Target, a Gcp-like domain-containing protein from Candidatus Magasanikbacteria: MFLVIDSSAPDQVNLSLWLNTVWVHGYFLASAPLLVSIDKFLKQQQKTVADLKGVVVVVGRGRFTATRVATTVANTLAYVLNITVIAVTEIDWEKLPEQIRSAPTNQYASALYSGEAHIGRKK

Starting design, a 73-residue minibinder: MSERLRRAFDRFDREVERARRRRGEDPEESIEELMSLLRALIGESEEEEEYDEFVARSAEDLIELLEEAARRR

Modelled complex:
């Protein structure tokens, strides 16, 4: 069972779960705590984080903070569960299960951003 | 995001990478270090000019996740 975390959209987080032969998709408010949304999503499938065998995080497309939090959550889950984590900039739903299976278990996900859209007082 | 907050994220993520490579040495010590860095991340998020409660909440949830992992040992 693999989890995909896509926080690229400004108002929602898209979570997806690979259940051996099919993808199940869920949508959650971006303002909700990510781990709460993950737990809720897994419970809807009668699963827990302990059932995860891999985590995918989408990077390079979303806002800095959302992407950073998603990446940190994914890496921490991978550490606690001793499972694979990978980062992708786009999702190929047909190839993704094999991507995860072939990835090294010690791989680290890094955040990628579309750039700094920063208006702060100091530049 | 301020550079201080970015660095706090970087320090945590770097320490997770190290902990994954050194799994089997002292997992309780690694978990304590990770929680300490998350507390620092919470502190930095609270000092942001545009406080982001989402960051602080997310870090608190990760601390709870790590505490559960430590209790199962």
């Amino acid at each position: 069972m693999f989890l995909v975390i896509d926080s690229s959209a400004p108002d929602q987080v898209n979570l997806s779960l690979w259940l051996n032969t099919v993808w199940v998709h869920g949508y959650f408010l971006a303002s909700a705590p990510l781990l709460v949304s993950i737990d809720k999503f897994l419970k809807q499938q009668q699963k827990t984080v302990a059932d995860l065998k891999g985590v995918v995080v989408v990077v390079g497309r979303g806002r800095f903070t959302a992407t950073r939090v998603a990446t940190t959550v994914a890496n921490t889950l991978a550490y606690v569960l001793n499972i694979t984590v990978i980062a992708v900039t786009e999702i190929d739903w047909e190839k993704l299960p094999e991507q995860i299976r072939s990835a090294p278990t010690n791989q680290y996900a890094s955040a990628l951003y579309s750039g700094e859209a920063h208006i702060g007082r100091k530049k | 995001m301020s550079e201080r907050l970015r660095r706090a994220f970087d320090r945590f993520d770097r320490e997770v990478e190290r902990a994954r490579r050194r799994r089997g040495e002292d997992p309780e010590e690694s978990i304590e270090e990770l929680m300490s860095l998350l507390r620092a991340l919470i502190g930095e998020s609270e000092e942001e000019e545009e406080y982001d409660e989402f960051v602080a909440r997310s870090a608190e949830d990760l601390i709870e996740l790590l505490e559960e992992a430590a209790r199962r040992r």

The site was mostly helical, running from target Phe64 past Arg68, Val69, Thr72 and Thr76 to Tyr79 and Val80, flanked by the segment around Leu35 and a loop carrying Tyr108. The binder covered it mainly with helices 1 and 3, and its Asp10 and Asp13 formed salt bridges to target Arg68. All structures and outcomes here are model predictions, not experimental results.

The first design combined R14A and R20K in helix 1. Binder Arg14 only grazed target Tyr108, while Arg20 lay against target Ala78, Tyr79 and Asn106 and hydrogen-bonded to the backbones of Ile83, Thr105 and Gln107. Predicted binding was essentially unchanged, so the start remained the current lead. Ala14 made no lasting contact and Lys20 kept just Tyr79 and the Gln107 bond, suggesting that arginine's full network was dispensable.

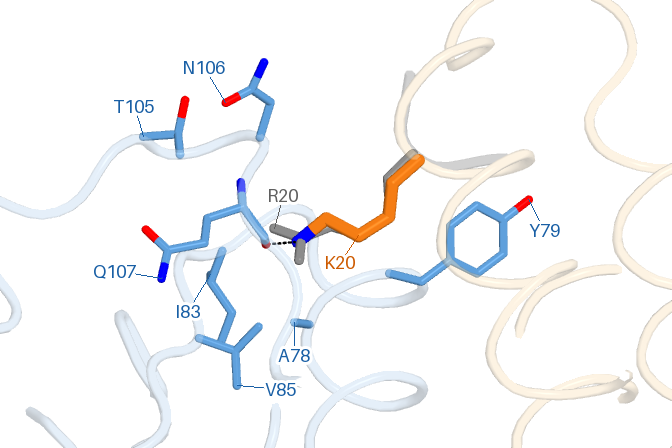
R20K near target Ala78, Tyr79 and Gln107, with the old side chain gray, the new one orange and target residues blue. Dashes in these pictures mark polar contacts in a single prediction; the discussion ignores those that don't recur across predictions.

Next came F9Y and L62Y. Binder Phe9 in helix 1 touched target Arg68 and Val69, and Leu62 in helix 3 sat against target Leu35, Val73 and Thr76. The design scored far below the current lead and could not be placed reliably. A bulky, polar ring may have suited leucine's largely nonpolar spot poorly, though either swap could have been responsible.

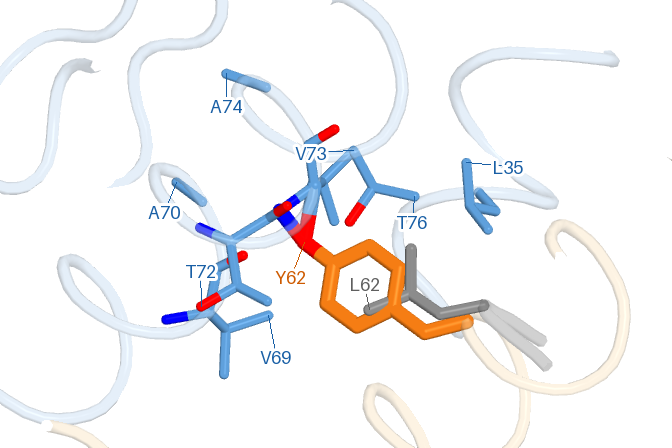
L62Y among target Leu35, Val73 and Thr76.

V16L, R20Y and I31K replaced binder Val16, which touched target Asn75, Arg20 with its backbone bonds, and Ile31 in helix 2, which brushed target Tyr79. Predicted binding was reduced. Leu16 reached target Asn75, Thr76 and Tyr79, Tyr20 added target Tyr108 but lost the backbone bonds, and Lys31 had no stable partner. The extra packing apparently did not offset the other changes.

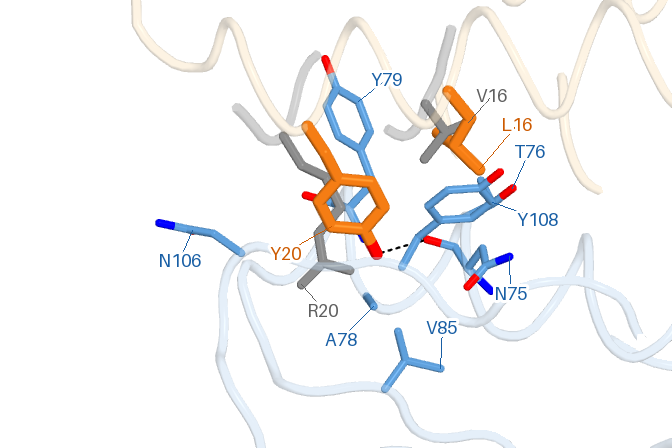
R20Y and V16L beside target Asn75, Thr76, Tyr79 and Tyr108.

Another design carried R14Q, E49M and L66M. Binder Arg14 was peripheral, loop residue Glu49 had no regular target contact, and Leu66 in helix 3 rested on target Thr76 and Tyr79. It was predicted to bind much worse, with no dependable pose. I would suspect L66M, the only swap well within the interface, but it was never tested alone.

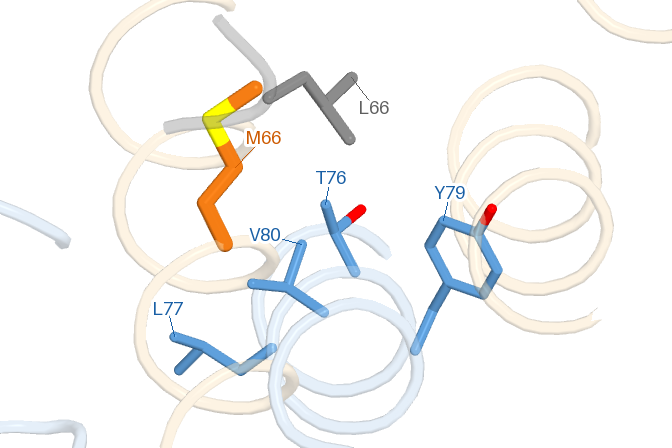
L66M overlaid on the earlier pose, near target Thr76, Tyr79 and Val80.

R20T and L62W changed the binder arginine reaching toward target Gln107 and the leucine against target Leu35, Val73 and Thr76. Predicted binding was sharply reduced, and no trustworthy complex emerged. Tryptophan plausibly crowded the target helix, while threonine may have been too short to replace arginine.

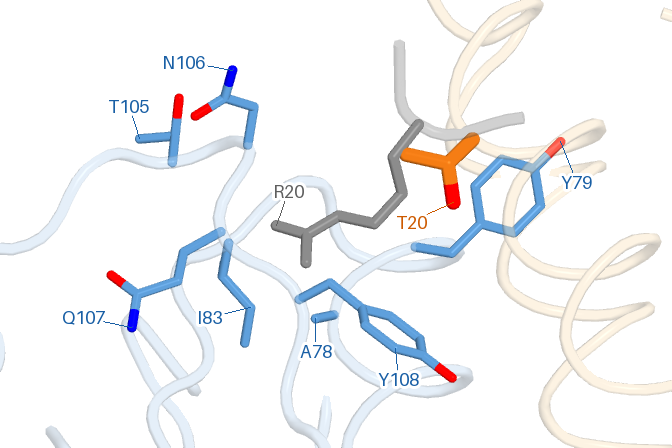
R20T overlaid on the earlier pose, near target Ala78, Tyr79 and Ile83.

R20H alone again replaced the arginine bonded to the target's loop backbones. It scored about level with the current lead and was not kept. His20 touched target Ala78 and Tyr79 without those bonds. Meanwhile binder Val16 and Ile31 settled against Tyr79, and binder Leu62 against target Thr72, which may have compensated.

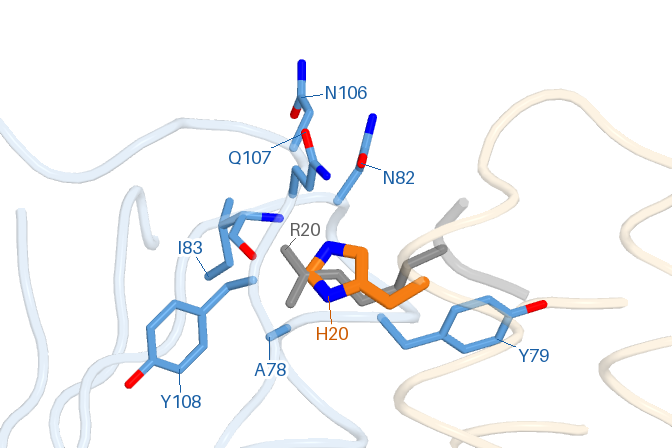
R20H beside target Ala78, Tyr79 and Asn82.

S58N changed a helix 3 serine that only skimmed target Val69. Predicted binding improved, and this became the current lead. Asn58 packed against Val69 and hydrogen-bonded to the backbone of target Leu34, probably because its longer amide spanned a gap that serine could not. Binder Phe54 also picked up target Ser31.

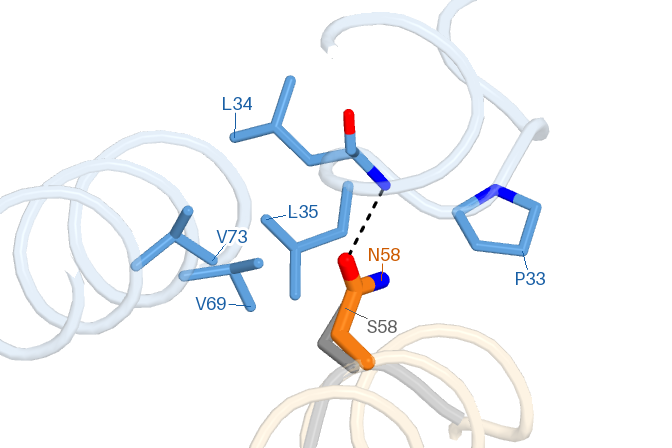
S58N between target Leu34 and Val69.

On that background, E17R and F54Y replaced binder Glu17 in helix 1, against target Tyr108, and Phe54 in helix 3, against target Ser31 and Val69. The pair scored above the current lead and was carried forward. Both new residues kept the same partners, so their contacts did not explain the gain. Elsewhere, binder Val16 gained target Tyr79 and binder Asn58 gained target Pro33, while binder Phe9 and Asp13 lost contacts with target Thr72.

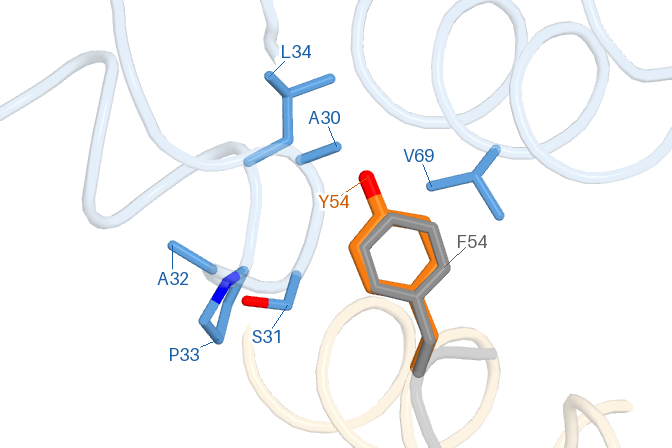
F54Y near target Ser31, Pro33 and Val69.

M1E, A19I and L62F came together. Binder Met1 lay on target Phe64, Thr65 and Arg68, Ala19 on target Tyr79, and Leu62 among target Leu35, Thr72, Val73 and Thr76. The combination was predicted to impair binding severely, leaving its placement uncertain. Every aromatic tried at position 62 had now accompanied a large drop, hinting at a size limit, although always alongside other swaps.

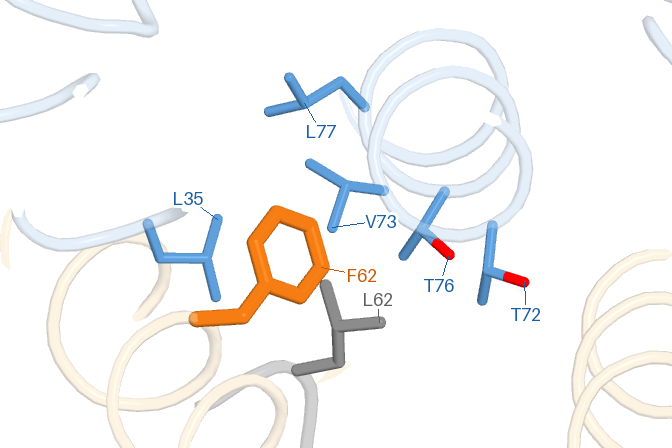
L62F among target Leu35, Thr72, Val73 and Thr76.

F12Y added a hydroxyl to a helix 1 ring resting on target Thr72. Predicted binding stayed about the same, and the swap was dropped. Tyr12 kept that contact and hydrogen-bonded to target Thr76, and binder Asp13 regained its Thr72 bond. The new bond may only have repaid the cost of taking the hydroxyl out of water.

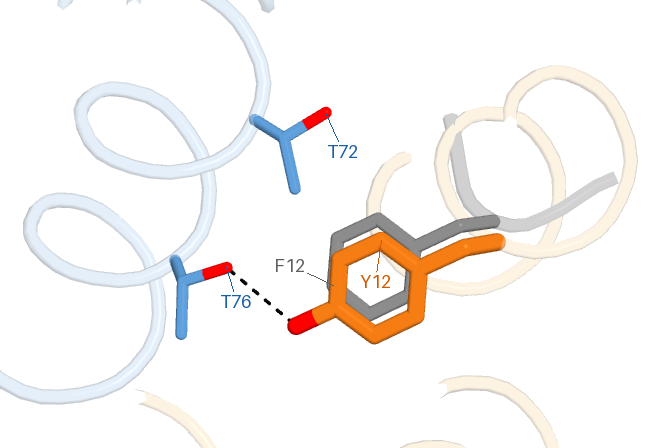
F12Y beside target Thr72 and Thr76.

M1Q, F9W and L62M altered the binder's contacts around target Phe64, Arg68 and Leu35, respectively. This design scored below the current lead. Gln1 lost steady contact, Trp9 added target Thr65, and Met62 held target Thr72, Val73 and Thr76 but let go of Leu35. Lost nonpolar packing at either position 1 or 62 could account for the decline.

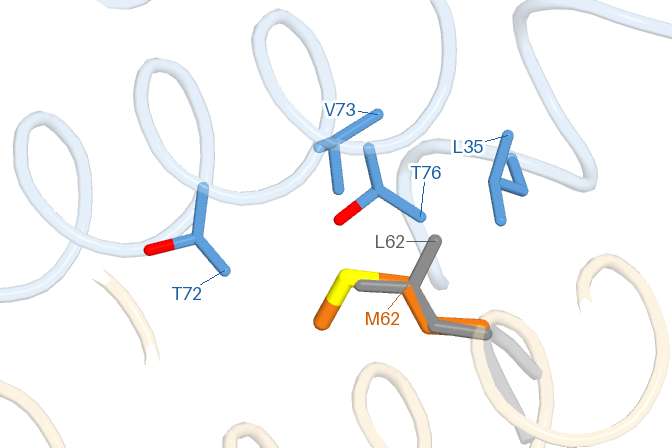
L62M among target Leu35, Thr72, Val73 and Thr76.

V16N, R17W and R57K followed. Binder Val16 touched target Asn75 and Tyr79, Arg17 touched target Tyr108, and Arg57 in helix 3 touched target Pro33. Predicted binding fell steeply. Without a reliable pose, I can only guess that a polar residue at 16 or a bulky one at 17 disturbed the fit of helix 1.

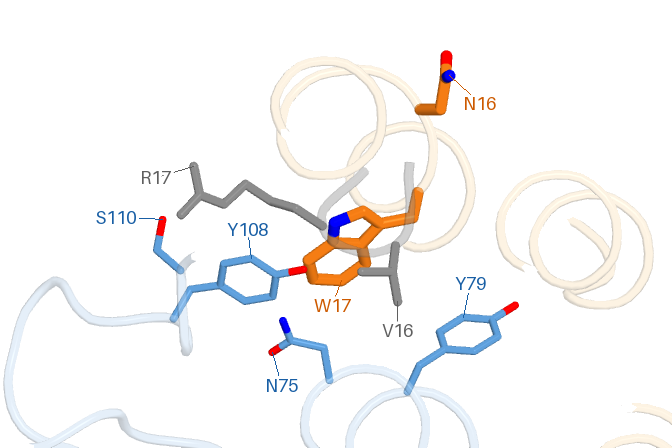
R17W and V16N overlaid on the earlier pose, near target Asn75, Tyr79 and Tyr108.

R20H returned with D26L and S30D. Binder Arg20 now contacted target Ala78, Tyr79 and the Ile83 backbone, loop residue Asp26 had no consistent target partner, and Ser30 in helix 2 grazed Tyr79. The design was predicted to bind better and became the current lead. His20 nestled among target Ala78, Tyr79, Asn82 and Tyr108, hydrogen-bonding to Asn82, Tyr108 and the Ala78 backbone. Leu26 packed against Tyr79 as binder Ile31 left it, while Asp30 stayed marginal. Since R20H alone had been neutral on the starting design, the gain may have come from leucine covering the tyrosine ring, or from histidine fitting better in its new surroundings.

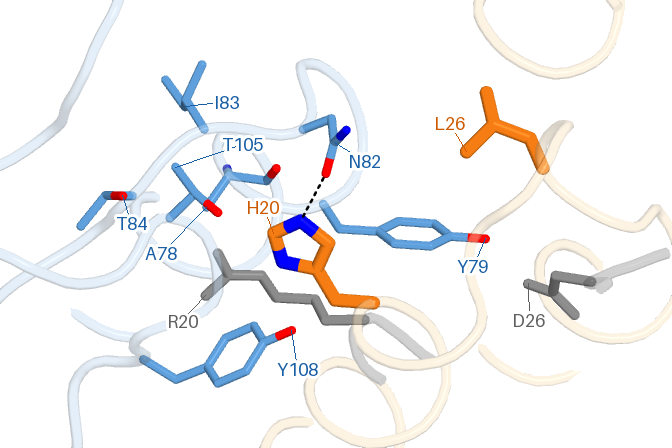
R20H and D26L around target Ala78, Tyr79, Asn82 and Tyr108.

L65F enlarged a helix 3 residue touching target Leu35 and Val80. It scored on a par with the current lead and was not adopted. Phe65 additionally reached target Thr76 and Leu77, so there seemed to be room for a ring here, but little reward.

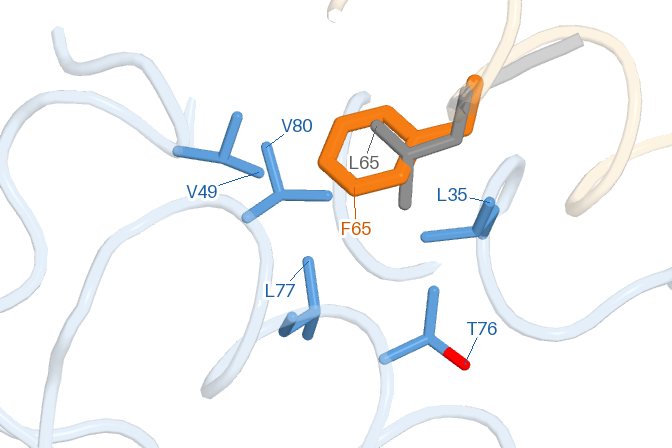
L65F near target Leu35, Thr76, Leu77 and Val80.

F12Y was then paired with D13N. Both binder residues contacted target Thr72, and Asp13 also formed a salt bridge with target Arg68. Predicted binding was about unchanged, so neither was kept. Tyr12 bonded to target Thr76, while Asn13 lost the salt bridge but bonded to target Thr72 and Asn75. Binder Arg6 moved close to the like-charged Arg68. These gains and losses may have cancelled.

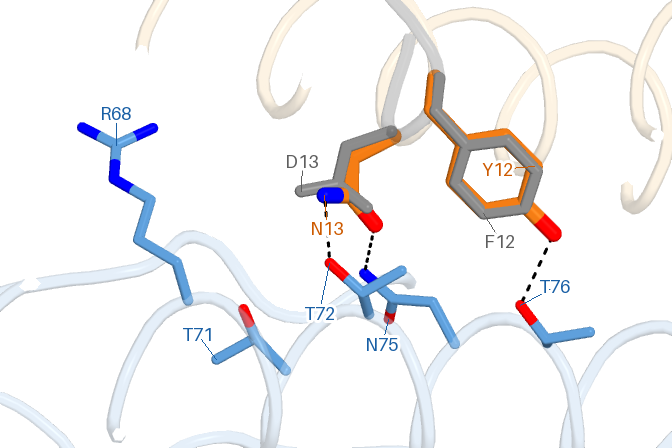
D13N and F12Y beside target Arg68, Thr72, Asn75 and Thr76.

F12Y was also tried alone on the current lead, where binder Phe12 still rested on target Thr72. It was predicted to bind about equally well and was left out. The bond to target Thr76 reappeared and binder Asp13 gained one to target Asn75, again suggesting that extra hydrogen bonds here bought little.

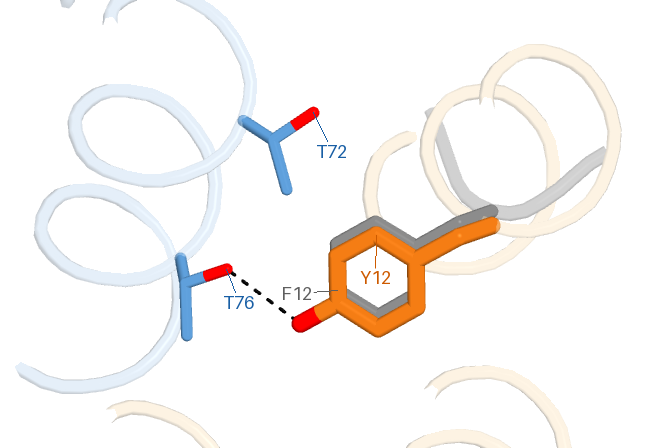
F12Y with target Thr72 and Thr76.

The best design overall carried E17R, R20H, D26L, S30D, F54Y and S58N, and it scored far above the start with a confidently predicted interface: MSERLRRAFDRFDREVRRAHRRRGELPEEDIEELMSLLRALIGESEEEEEYDEYVARNAEDLIELLEEAARRR

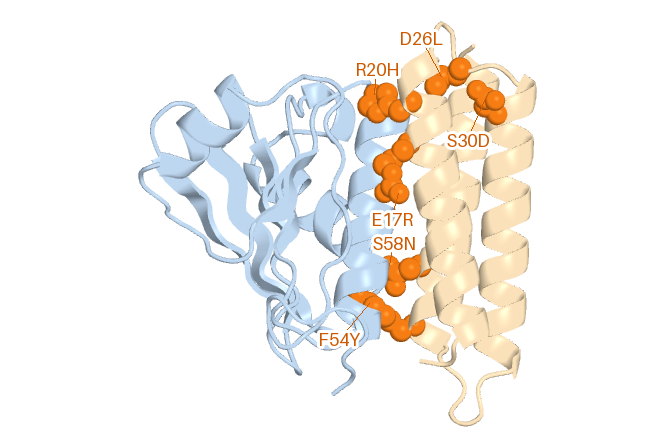
The final complex, with the target pale blue, the binder pale orange and side chains that differ from the start as orange spheres.

For this target, the predictions favored a nonpolar helix 3 face, with binder Leu62, Leu65 and Leu66 covering the surface from target Leu35 to Thr76 and Val80. Beside it, they favored asparagine at 58 to reach the backbone of target Leu34, the only gain traced to a single swap. Target Tyr79 was best surrounded by nonpolar binder residues (Val16, Ala19, Leu26 and Leu34), with His20 hydrogen-bonding nearby. Helix 1 kept aromatics at 9 and 12 and aspartates at 10 and 13 facing target Arg68, though the charge at 13 appeared negotiable. Binder Arg17 and Tyr54 were favored as a pair, and His20, Leu26 and Asp30 as a group.

The main thing to avoid was an aromatic at binder position 62. Designs with polar replacements for Met1 or Val16, or methionine at 62 or 66, were also predicted to bind worse, but all of these warnings came from combined swaps.